Engineer: What is the target?

Analyst: It is a protein from Enterobacteriaceae containing a biotin carboxylase N-terminal domain, and our sequence may cover only that domain. The site combines strands, loops and helices, with charged side chains around a small hydrophobic patch. Every structure and binding effect here is a computed prediction, not a measurement.

Engineer: The target sequence is: MKFSKILVANRGEIAVRVMQTAKAMGYQTVAVYSDADRNARHVQEADEAVYIGASKVSESYLSIAKIIEACKKTGADAVHPGYGFLSENTVFAQACIANQITFI

The starting antibody Fv is: VH: EVQLVESGGGLVKPGGSLRLSCAASGFTFSKYKMSWVRQTPEKRLEWVATIFDVRNKAYFPDSVQGRFTISRDNAKNSLYLQMNSLRAEDTAVYYCARNGTKIASLGLDSWGQGTTVTVSS VL: DIVMTQTPLSLSVTPGQPASISCKSSQSVLFLGAEDDLNWYLQKPGQSPQLLIYLASKRASGVPDRFSGSGSGTDFTLKISRVEAEDVGVYYCLQTRSLPYTFGGGTKVEIK

The predicted pose of the binder on its target:
Amino acid sequence: MKFSKILVANRGEIAVRVMQTAKAMGYQTVAVYSDADRNARHVQEADEAVYIGASKVSESYLSIAKIIEACKKTGADAVHPGYGFLSENTVFAQACIANQITFI
Amino acid sequence: EVQLVESGGGLVKPGGSLRLSCAASGFTFSKYKMSWVRQTPEKRLEWVATIFDVRNKAYFPDSVQGRFTISRDNAKNSLYLQMNSLRAEDTAVYYCARNGTKIASLGLDSWGQGTTVTVSS
Amino acid sequence: DIVMTQTPLSLSVTPGQPASISCKSSQSVLFLGAEDDLNWYLQKPGQSPQLLIYLASKRASGVPDRFSGSGSGTDFTLKISRVEAEDVGVYYCLQTRSLPYTFGGGTKVEIK
């Protein structure tokens, strides 16, 4: 089973590198951003962008609910968490599975 | 120049079927989510279906779930609505509409002229 | 489902005078604390709807600056600073925050 649109649940250089690889492989990309990252390069590089909250990471990049809702809004069927943040969070991985979103 | 042209409307008896088509031009069709919206004789607007740009993701309100299917052919720049088990309350003008691609323009930013479906005995 | 309520149902406006249309939602249409997924459309007589305002306050391309949208959360307003003859028609709000997407019932604007 293949997915076609990847939401990158990260920011900065990590997110840019994941997006560049995803684009080279032919996937569409979704960025997420907080108030602190509104004009960041990873937002500019993505095909779509979703605001996910305040600059505090617990209210944005670490919010499982907001990441899942961003996937639903954009139609992303896969999430790449990058490194850190939710990348090793088993609750997040289970939430993706429960919503038919591939956790990379 | 974005253009959306609907066709396939007509008069049909309750329980019947119709297939609507929408021919798209002036934009990269495969990059856009597409929607059908209907307008009742009372001039109420009702969202009917959306198909995402990932082709297999389609959504419907409860009023048509299980009776209507939405599909697209990106090679032909065409959107379709298959309507089965039609009821009198499905009588409406059916519009094809394009969803925006960025969050800032997620509204239905282009509409066709509509095709009329009348469900009557 | 989010219910969208428009008031008034109709307006009769002297040309050159302002008009104001309210749209209230039964639940917040604010997406993730940032952007209100609220749109305004005008359907002129005999035509399909056309987008006027998206994200509650942003004018669509080609829409005159006499149209402005405001509000947040559940309470939204479309204003026409000076109504012209071509502004006649039915105005609808639409929320795209949550499925099912839902329209307001419409506000008919006509020239007195």

How do they meet?

Analyst: H: and L: mark the heavy and light chains, each numbered sequentially, and unprefixed residues are the target's. H:Lys33 forms a salt bridge with Glu48 and H:Asp53 with Lys5, though each also sits near a like charge. H:Phe52 rests against Thr74 and Gly75. L:Phe31 touches Val50 and Lys73, while L:Leu32 touches Ile52 and Lys66. Lys73 also pairs with L:Asp37 and hydrogen-bonds to the L:Thr96 backbone.

Engineer: Each trial builds on the best design so far, the parent. What do L:Phe31Tyr and L:Leu32Ser do in CDR-L1?

Analyst: The pair ranks worse. Both changes add hydroxyls where nonpolar side chains meet Val50 and Ile52, which may weaken that patch. The variant has no reliable pose, so its contacts are unknown.

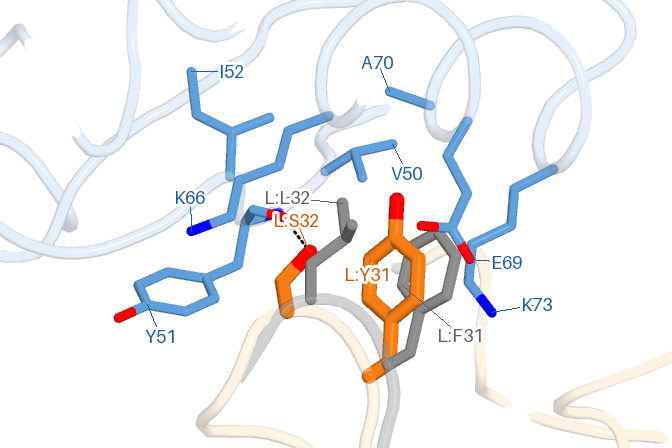
L:Phe31Tyr and L:Leu32Ser near Val50, Ile52 and Lys73, with old side chains gray, new ones orange and target residues blue. The close-ups each come from a single predicted structure, whose polar contacts are dashed; some don't hold up in repeat predictions, and the text doesn't count them.

Engineer: What about H:Asp53Tyr in CDR-H2 with L:Leu32Phe?

Analyst: This ranks lower, with no dependable pose. Tyrosine cannot keep the salt bridge to Lys5, and phenylalanine may crowd Ile52 and Lys66.

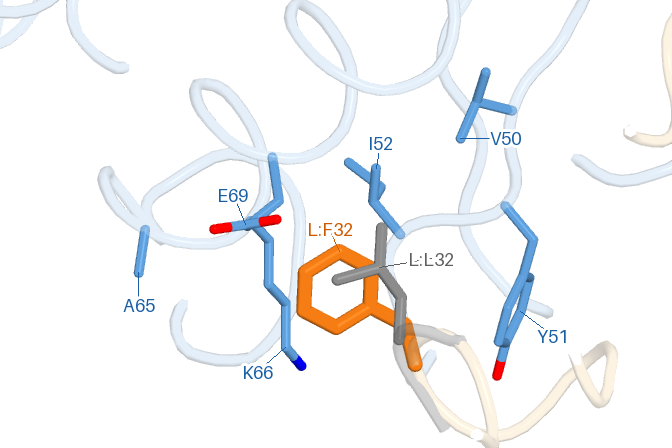
L:Leu32Phe near Ile52 and Lys66.

Engineer: And H:Phe52Gly, L:Leu32Ile and, in CDR-L3, L:Thr96Leu?

Analyst: Together they are computed to be unfavorable. Glycine removes the ring covering Thr74 and Gly75, and the others reshape residues meeting Ile52 and Lys73. The pose is too uncertain to show which matters.

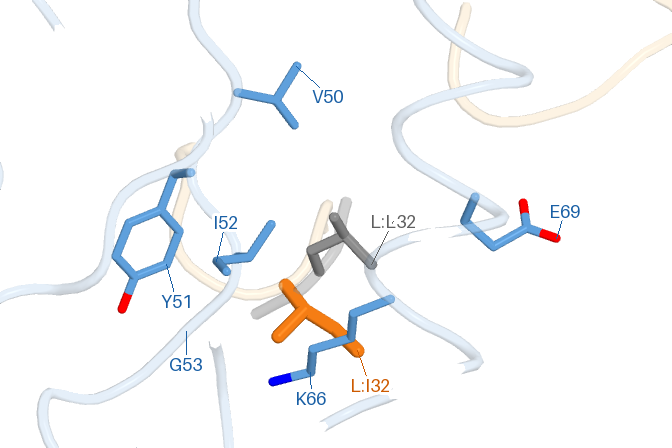
L:Leu32Ile, overlaid on the parent's pose, near Ile52 and Lys66.

Engineer: How do H:Gly107Ala in CDR-H3 and L:Tyr101Leu in CDR-L3 fare?

Analyst: They are predicted to boost binding greatly, and this becomes the parent. Neither position holds a lasting target contact, before or after. Yet hydrogen bonds appear from H:Lys33 to the Thr74 backbone, from H:Ser105 to the Lys73 backbone, and between the L:Leu32 backbone and Lys66. The changes may help the loops settle.

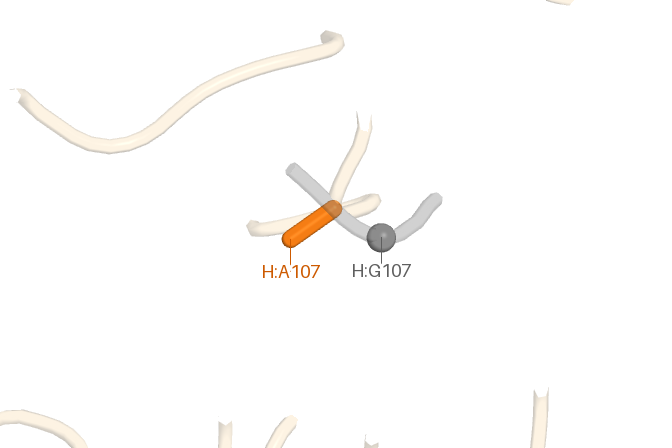
H:Gly107Ala, with no target residue close enough to draw.

Engineer: What happens with H:Asp53Asn and L:Phe31Ile?

Analyst: The design ranks far worse. In the parent, H:Asp53 pairs with Lys5 and hydrogen-bonds to Gln28, and L:Phe31 lies against Glu69 and Lys73. Losing the charge or the flat ring could be responsible, but no trustworthy pose emerges.

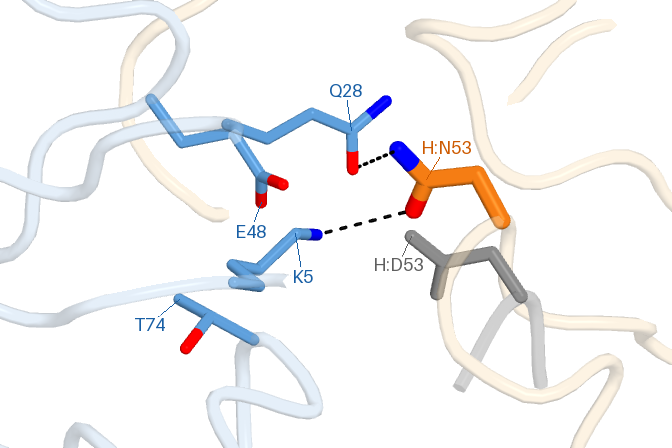
H:Asp53Asn near Lys5, Gln28 and Glu48.

Engineer: How about H:Arg55Gly in CDR-H2, H:Gly100Met in CDR-H3 and L:Pro100Arg in CDR-L3?

Analyst: The set ranks higher and is carried forward. None of the new residues engages the target steadily, and the H:Arg55 salt bridge to Asp77 goes, as do contacts with Gln28. However, H:Phe52 reaches Lys73, H:Val54 meets Ser4, and H:Ala104 forms a main-chain hydrogen bond with Ala49. Better seating along that strand may outweigh the losses.

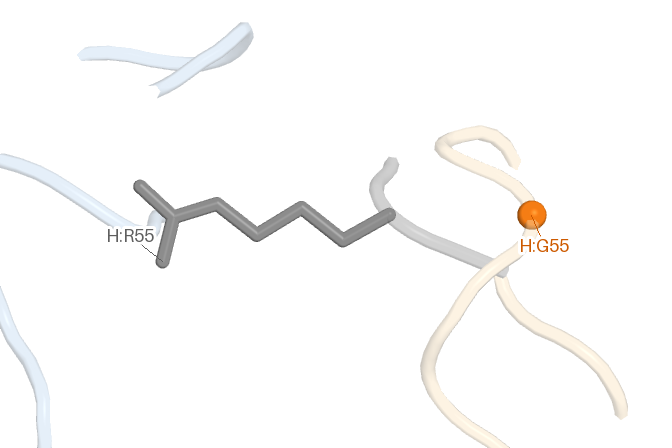
H:Arg55Gly, with the parent overlaid on the new pose and no target residue close enough to draw.

Engineer: What comes of H:Phe52Asn, H:Lys102Val and L:Phe31Trp?

Analyst: They are computed to be strongly unfavorable, and the pose is unresolved. Asparagine gives up the ring over Lys73 to Gly75, and tryptophan may be too large beside Lys73. Valine could also disturb CDR-H3, where the H:Lys102 main chain bonds to that of Ala49.

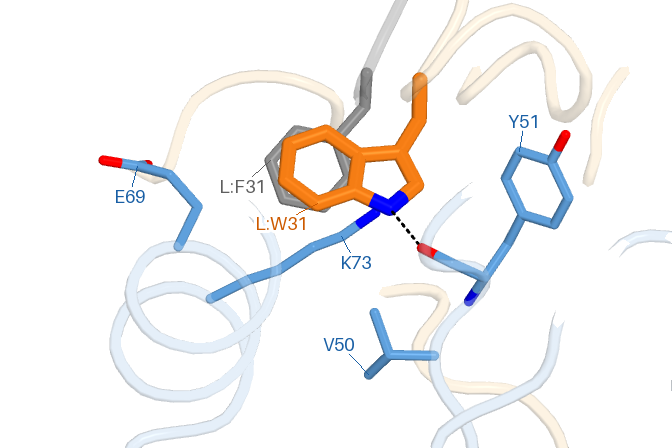
L:Phe31Trp near Val50, Glu69 and Lys73.

Engineer: And L:Leu32Pro with L:Leu99Gln in CDR-L3?

Analyst: That ranks much lower. L:Leu32 nestles against Ile52, Lys66 and Glu69, with a backbone hydrogen bond to Lys66. Proline only grazes Lys66, perhaps because its ring constrains the loop. Glutamine trades contact with Lys73 for a hydrogen bond to the Lys72 backbone, while H:Leu106 and L:Arg97 also release Lys73.

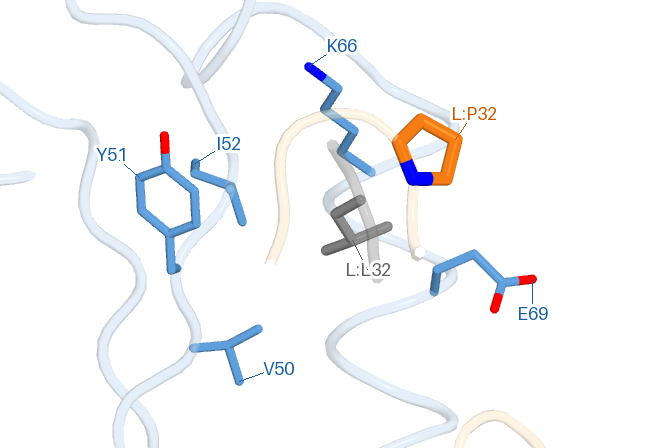
L:Leu32Pro near Ile52, Lys66 and Glu69.

Engineer: What do H:Lys33Gln, H:Phe52Glu and H:Leu106Val do?

Analyst: They are predicted to diminish binding sharply. Glutamine loses the Glu48 salt bridge and the hold on Thr74, and the shorter valine misses Lys73. Glutamate leaves the ring's site and pairs with Lys5, close to the like-charged Glu48, while H:Asp53 loses Lys5. The new pairing seems only to replace an existing one.

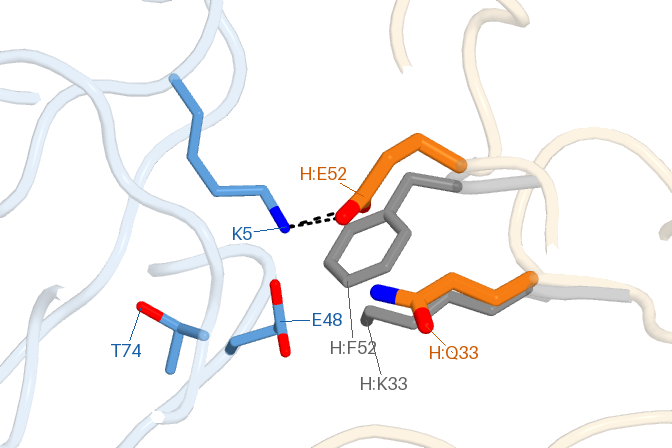
H:Phe52Glu and H:Lys33Gln near Lys5, Glu48 and Thr74, with the parent overlaid on the new pose.

Engineer: Suppose we restore starting residues with H:Met100Gly and L:Leu101Tyr?

Analyst: The reversal ranks worse. Neither position grips the target in either form, but the L:Arg97 backbone loses its hydrogen bond to Lys73. At least one of the parent's residues probably supports the loops indirectly.

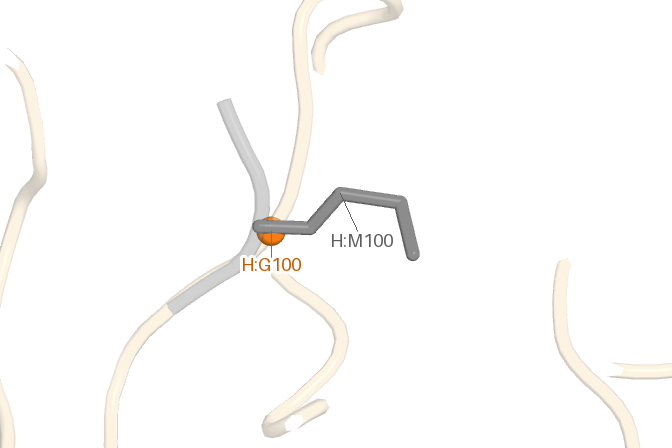
H:Met100Gly, with no target residue close enough to draw.

Engineer: What about H:Asp53Thr and H:Leu106Gln?

Analyst: These rank far lower. Threonine hydrogen-bonds to Lys5 and Gln28 in place of the salt bridge, and glutamine still touches Lys73. H:Lys31 gains a salt bridge to Asp47, but H:Lys33 loses its bonds to Glu48 and Thr74. The neighboring charge pairs may depend on each other.

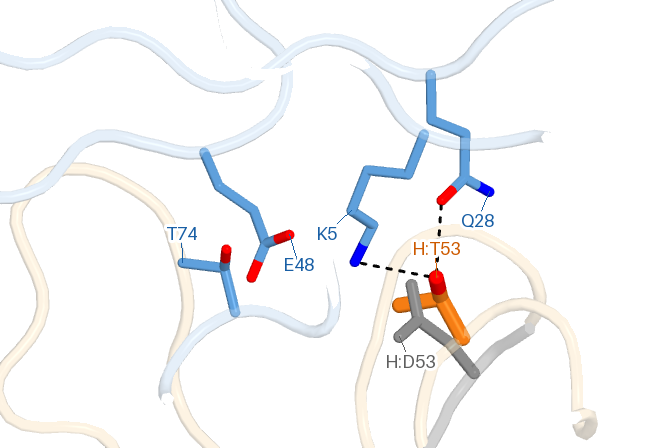
H:Asp53Thr near Lys5, Gln28 and Glu48.

Engineer: How do H:Lys33Tyr, H:Lys57Thr and L:Thr96Glu compare?

Analyst: The combination is computed to be highly unfavorable. Tyrosine keeps hold of Thr74 but offers Glu48 a hydrogen bond without a positive charge. H:57, in CDR-H2, stays unengaged. Glutamate keeps the backbone bond to Lys73 and adds a salt bridge. Elsewhere, the bond between H:Ala104 and Ala49 disappears, so the added pairing may not offset poorer seating.

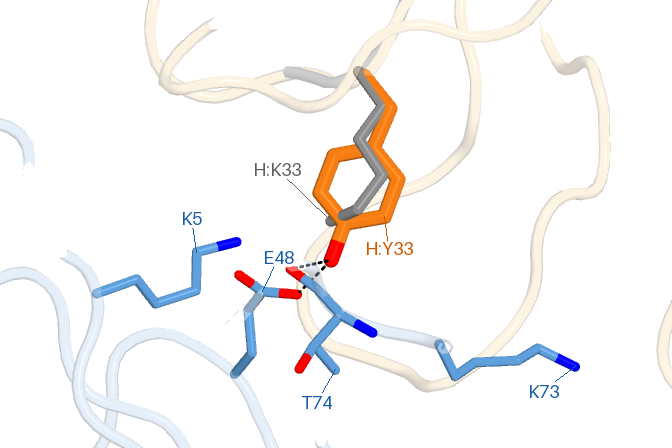
H:Lys33Tyr near Lys5, Glu48 and Thr74.

Engineer: And H:Ala104Leu with L:Glu35Gln in CDR-L1?

Analyst: The design ranks about the same, so the parent stays. Leucine keeps the main-chain bond to Ala49 and adds contact with Val50, Lys73 and Thr74. Glutamine merely brushes Tyr51, where glutamate sits snugly, and H:Lys31 pairs with Asp47. The effects may cancel, or all be small.

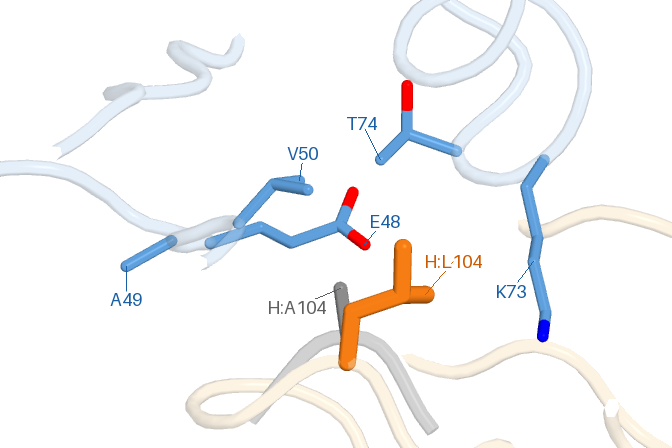
H:Ala104Leu near Ala49, Val50, Lys73 and Thr74.

Engineer: What follows from H:Lys57Asn, L:Glu35Val and L:Thr96Tyr?

Analyst: They are predicted to diminish binding. H:57 remains unengaged, valine still meets Tyr51, and tyrosine keeps the backbone bond to Lys73. The contacts do not explain the drop.

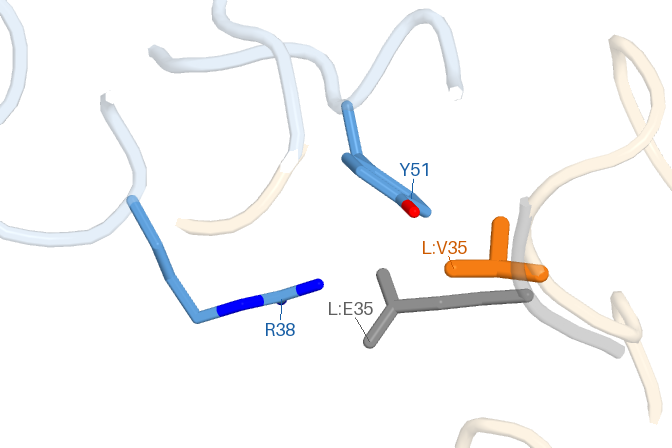
L:Glu35Val near Arg38 and Tyr51.

Engineer: How about H:Phe52Leu, H:Lys57Arg and L:Leu99Phe?

Analyst: This ranks lower. Arginine finds no steady partner, and L:99 touches Lys73 either way. Leucine at H:52 only skims Gly75, where the ring spans Lys73 to Gly75, and H:Val54 leaves Lys5. Hydrophobicity alone may not be enough there.

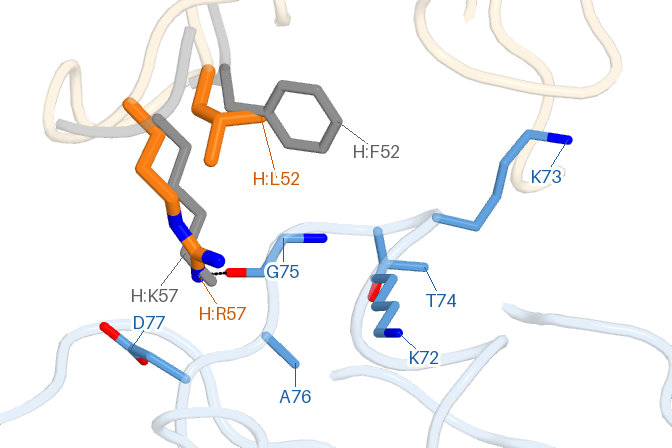
H:Phe52Leu and H:Lys57Arg near Lys73, Thr74, Gly75 and Asp77.

Engineer: What do L:Phe31Tyr and L:Leu32Gly do together?

Analyst: They rank much worse. Tyrosine shifts from Lys73 to Glu69, and glycine keeps only faint contact around Ile52 and Lys66. H:Leu106, L:Thr96 and L:Arg97 all lose Lys73, suggesting that CDR-L1 helps position the other loops.

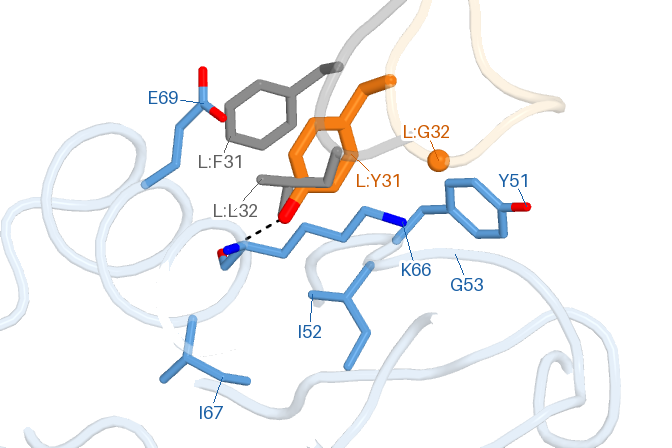
L:Leu32Gly and L:Phe31Tyr near Ile52, Lys66 and Glu69, with the parent overlaid on the new pose.

Engineer: And L:Asp37Ser in CDR-L1 with L:Leu99Tyr?

Analyst: A large loss of binding is predicted, with no credible pose. Serine removes the charge that pairs with Lys73, and tyrosine adds bulk beside that same lysine. Either could be the cause.

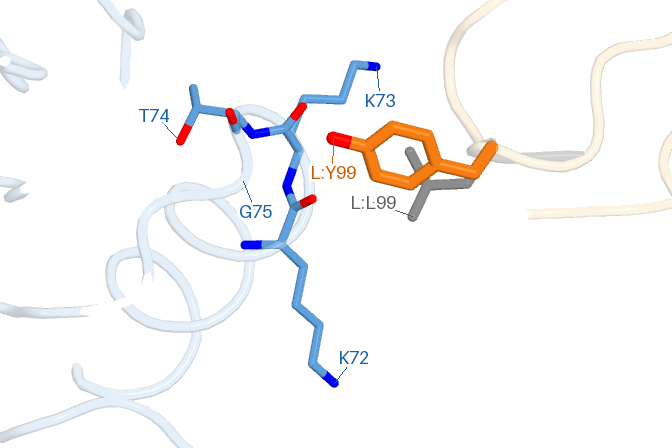
L:Leu99Tyr, overlaid on the parent's pose, near Lys72 and Lys73.

Engineer: What about H:Lys31Arg in CDR-H1 and H:Leu108Phe in CDR-H3?

Analyst: The pair is computed to be favorable and is kept. Arginine forms a salt bridge with Asp47, which the parent's lysine does not hold, perhaps thanks to its longer reach. H:108 stays off the target but could support the loop. Lysine makes the same bridge in some variants that rank no higher, so the bridge may not be the whole explanation.

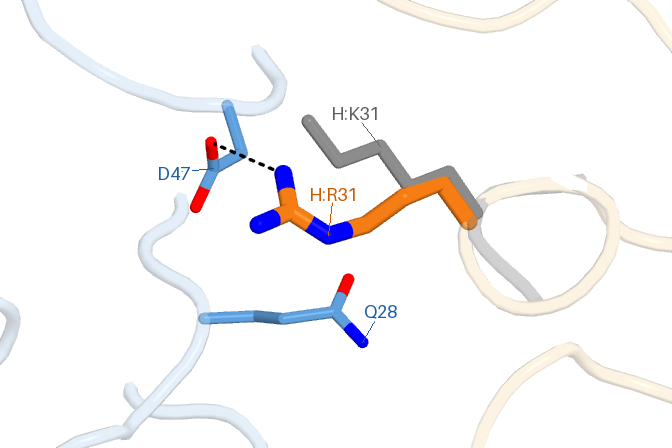
H:Lys31Arg near Gln28 and Asp47.

Engineer: Which design is best overall?

Analyst: That one. It ranks far better than the start, with moderate confidence in its predicted interface. It carries H:Lys31Arg, H:Arg55Gly, H:Gly100Met, H:Gly107Ala, H:Leu108Phe, L:Pro100Arg and L:Tyr101Leu.

Its sequence is: VH: EVQLVESGGGLVKPGGSLRLSCAASGFTFSRYKMSWVRQTPEKRLEWVATIFDVGNKAYFPDSVQGRFTISRDNAKNSLYLQMNSLRAEDTAVYYCARNMTKIASLAFDSWGQGTTVTVSS VL: DIVMTQTPLSLSVTPGQPASISCKSSQSVLFLGAEDDLNWYLQKPGQSPQLLIYLASKRASGVPDRFSGSGSGTDFTLKISRVEAEDVGVYYCLQTRSLRLTFGGGTKVEIK

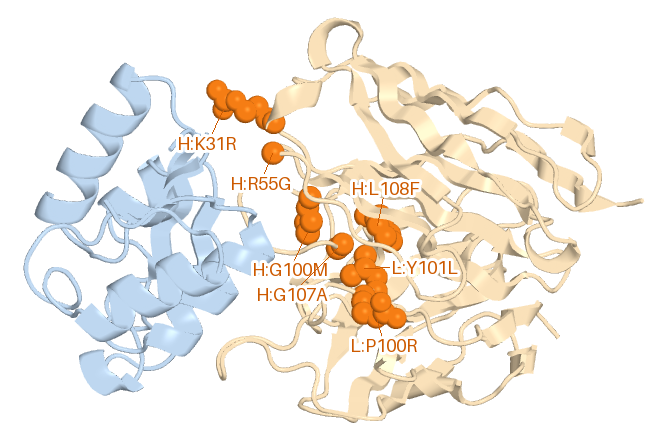
The final complex, with the target pale blue, the binder pale orange and side chains that differ from the start as orange spheres.

Engineer: So what does this target want from a binder?

Analyst: Changes always come in groups, so single-position preferences are inferences. The predictions favor surrounding Lys73, with an acid at L:37, nonpolar side chains at L:Phe31, L:Leu99 and H:Leu106, and backbone hydrogen bonds from L:96 and L:97. They favor a flat ring at H:52 over Thr74 and Gly75, and leucine at L:32 against Ile52 and Lys66.

They also favor complementary charges: H:Lys33 for Glu48, H:Asp53 for Lys5 and probably H:Arg31 for Asp47. CDR-H3 lies along the Ala49 strand through the main chains of H:102 and H:104, and H:104 appears to tolerate leucine.

The predictions argue against neutralizing H:33, H:53 or L:37, replacing H:Phe52, L:Phe31 or L:Leu32, or trading established contacts for a new salt bridge. Every improvement includes changes at CDR3 positions without steady target contact, so the predictions favor keeping the contact residues and tuning the loops that support them.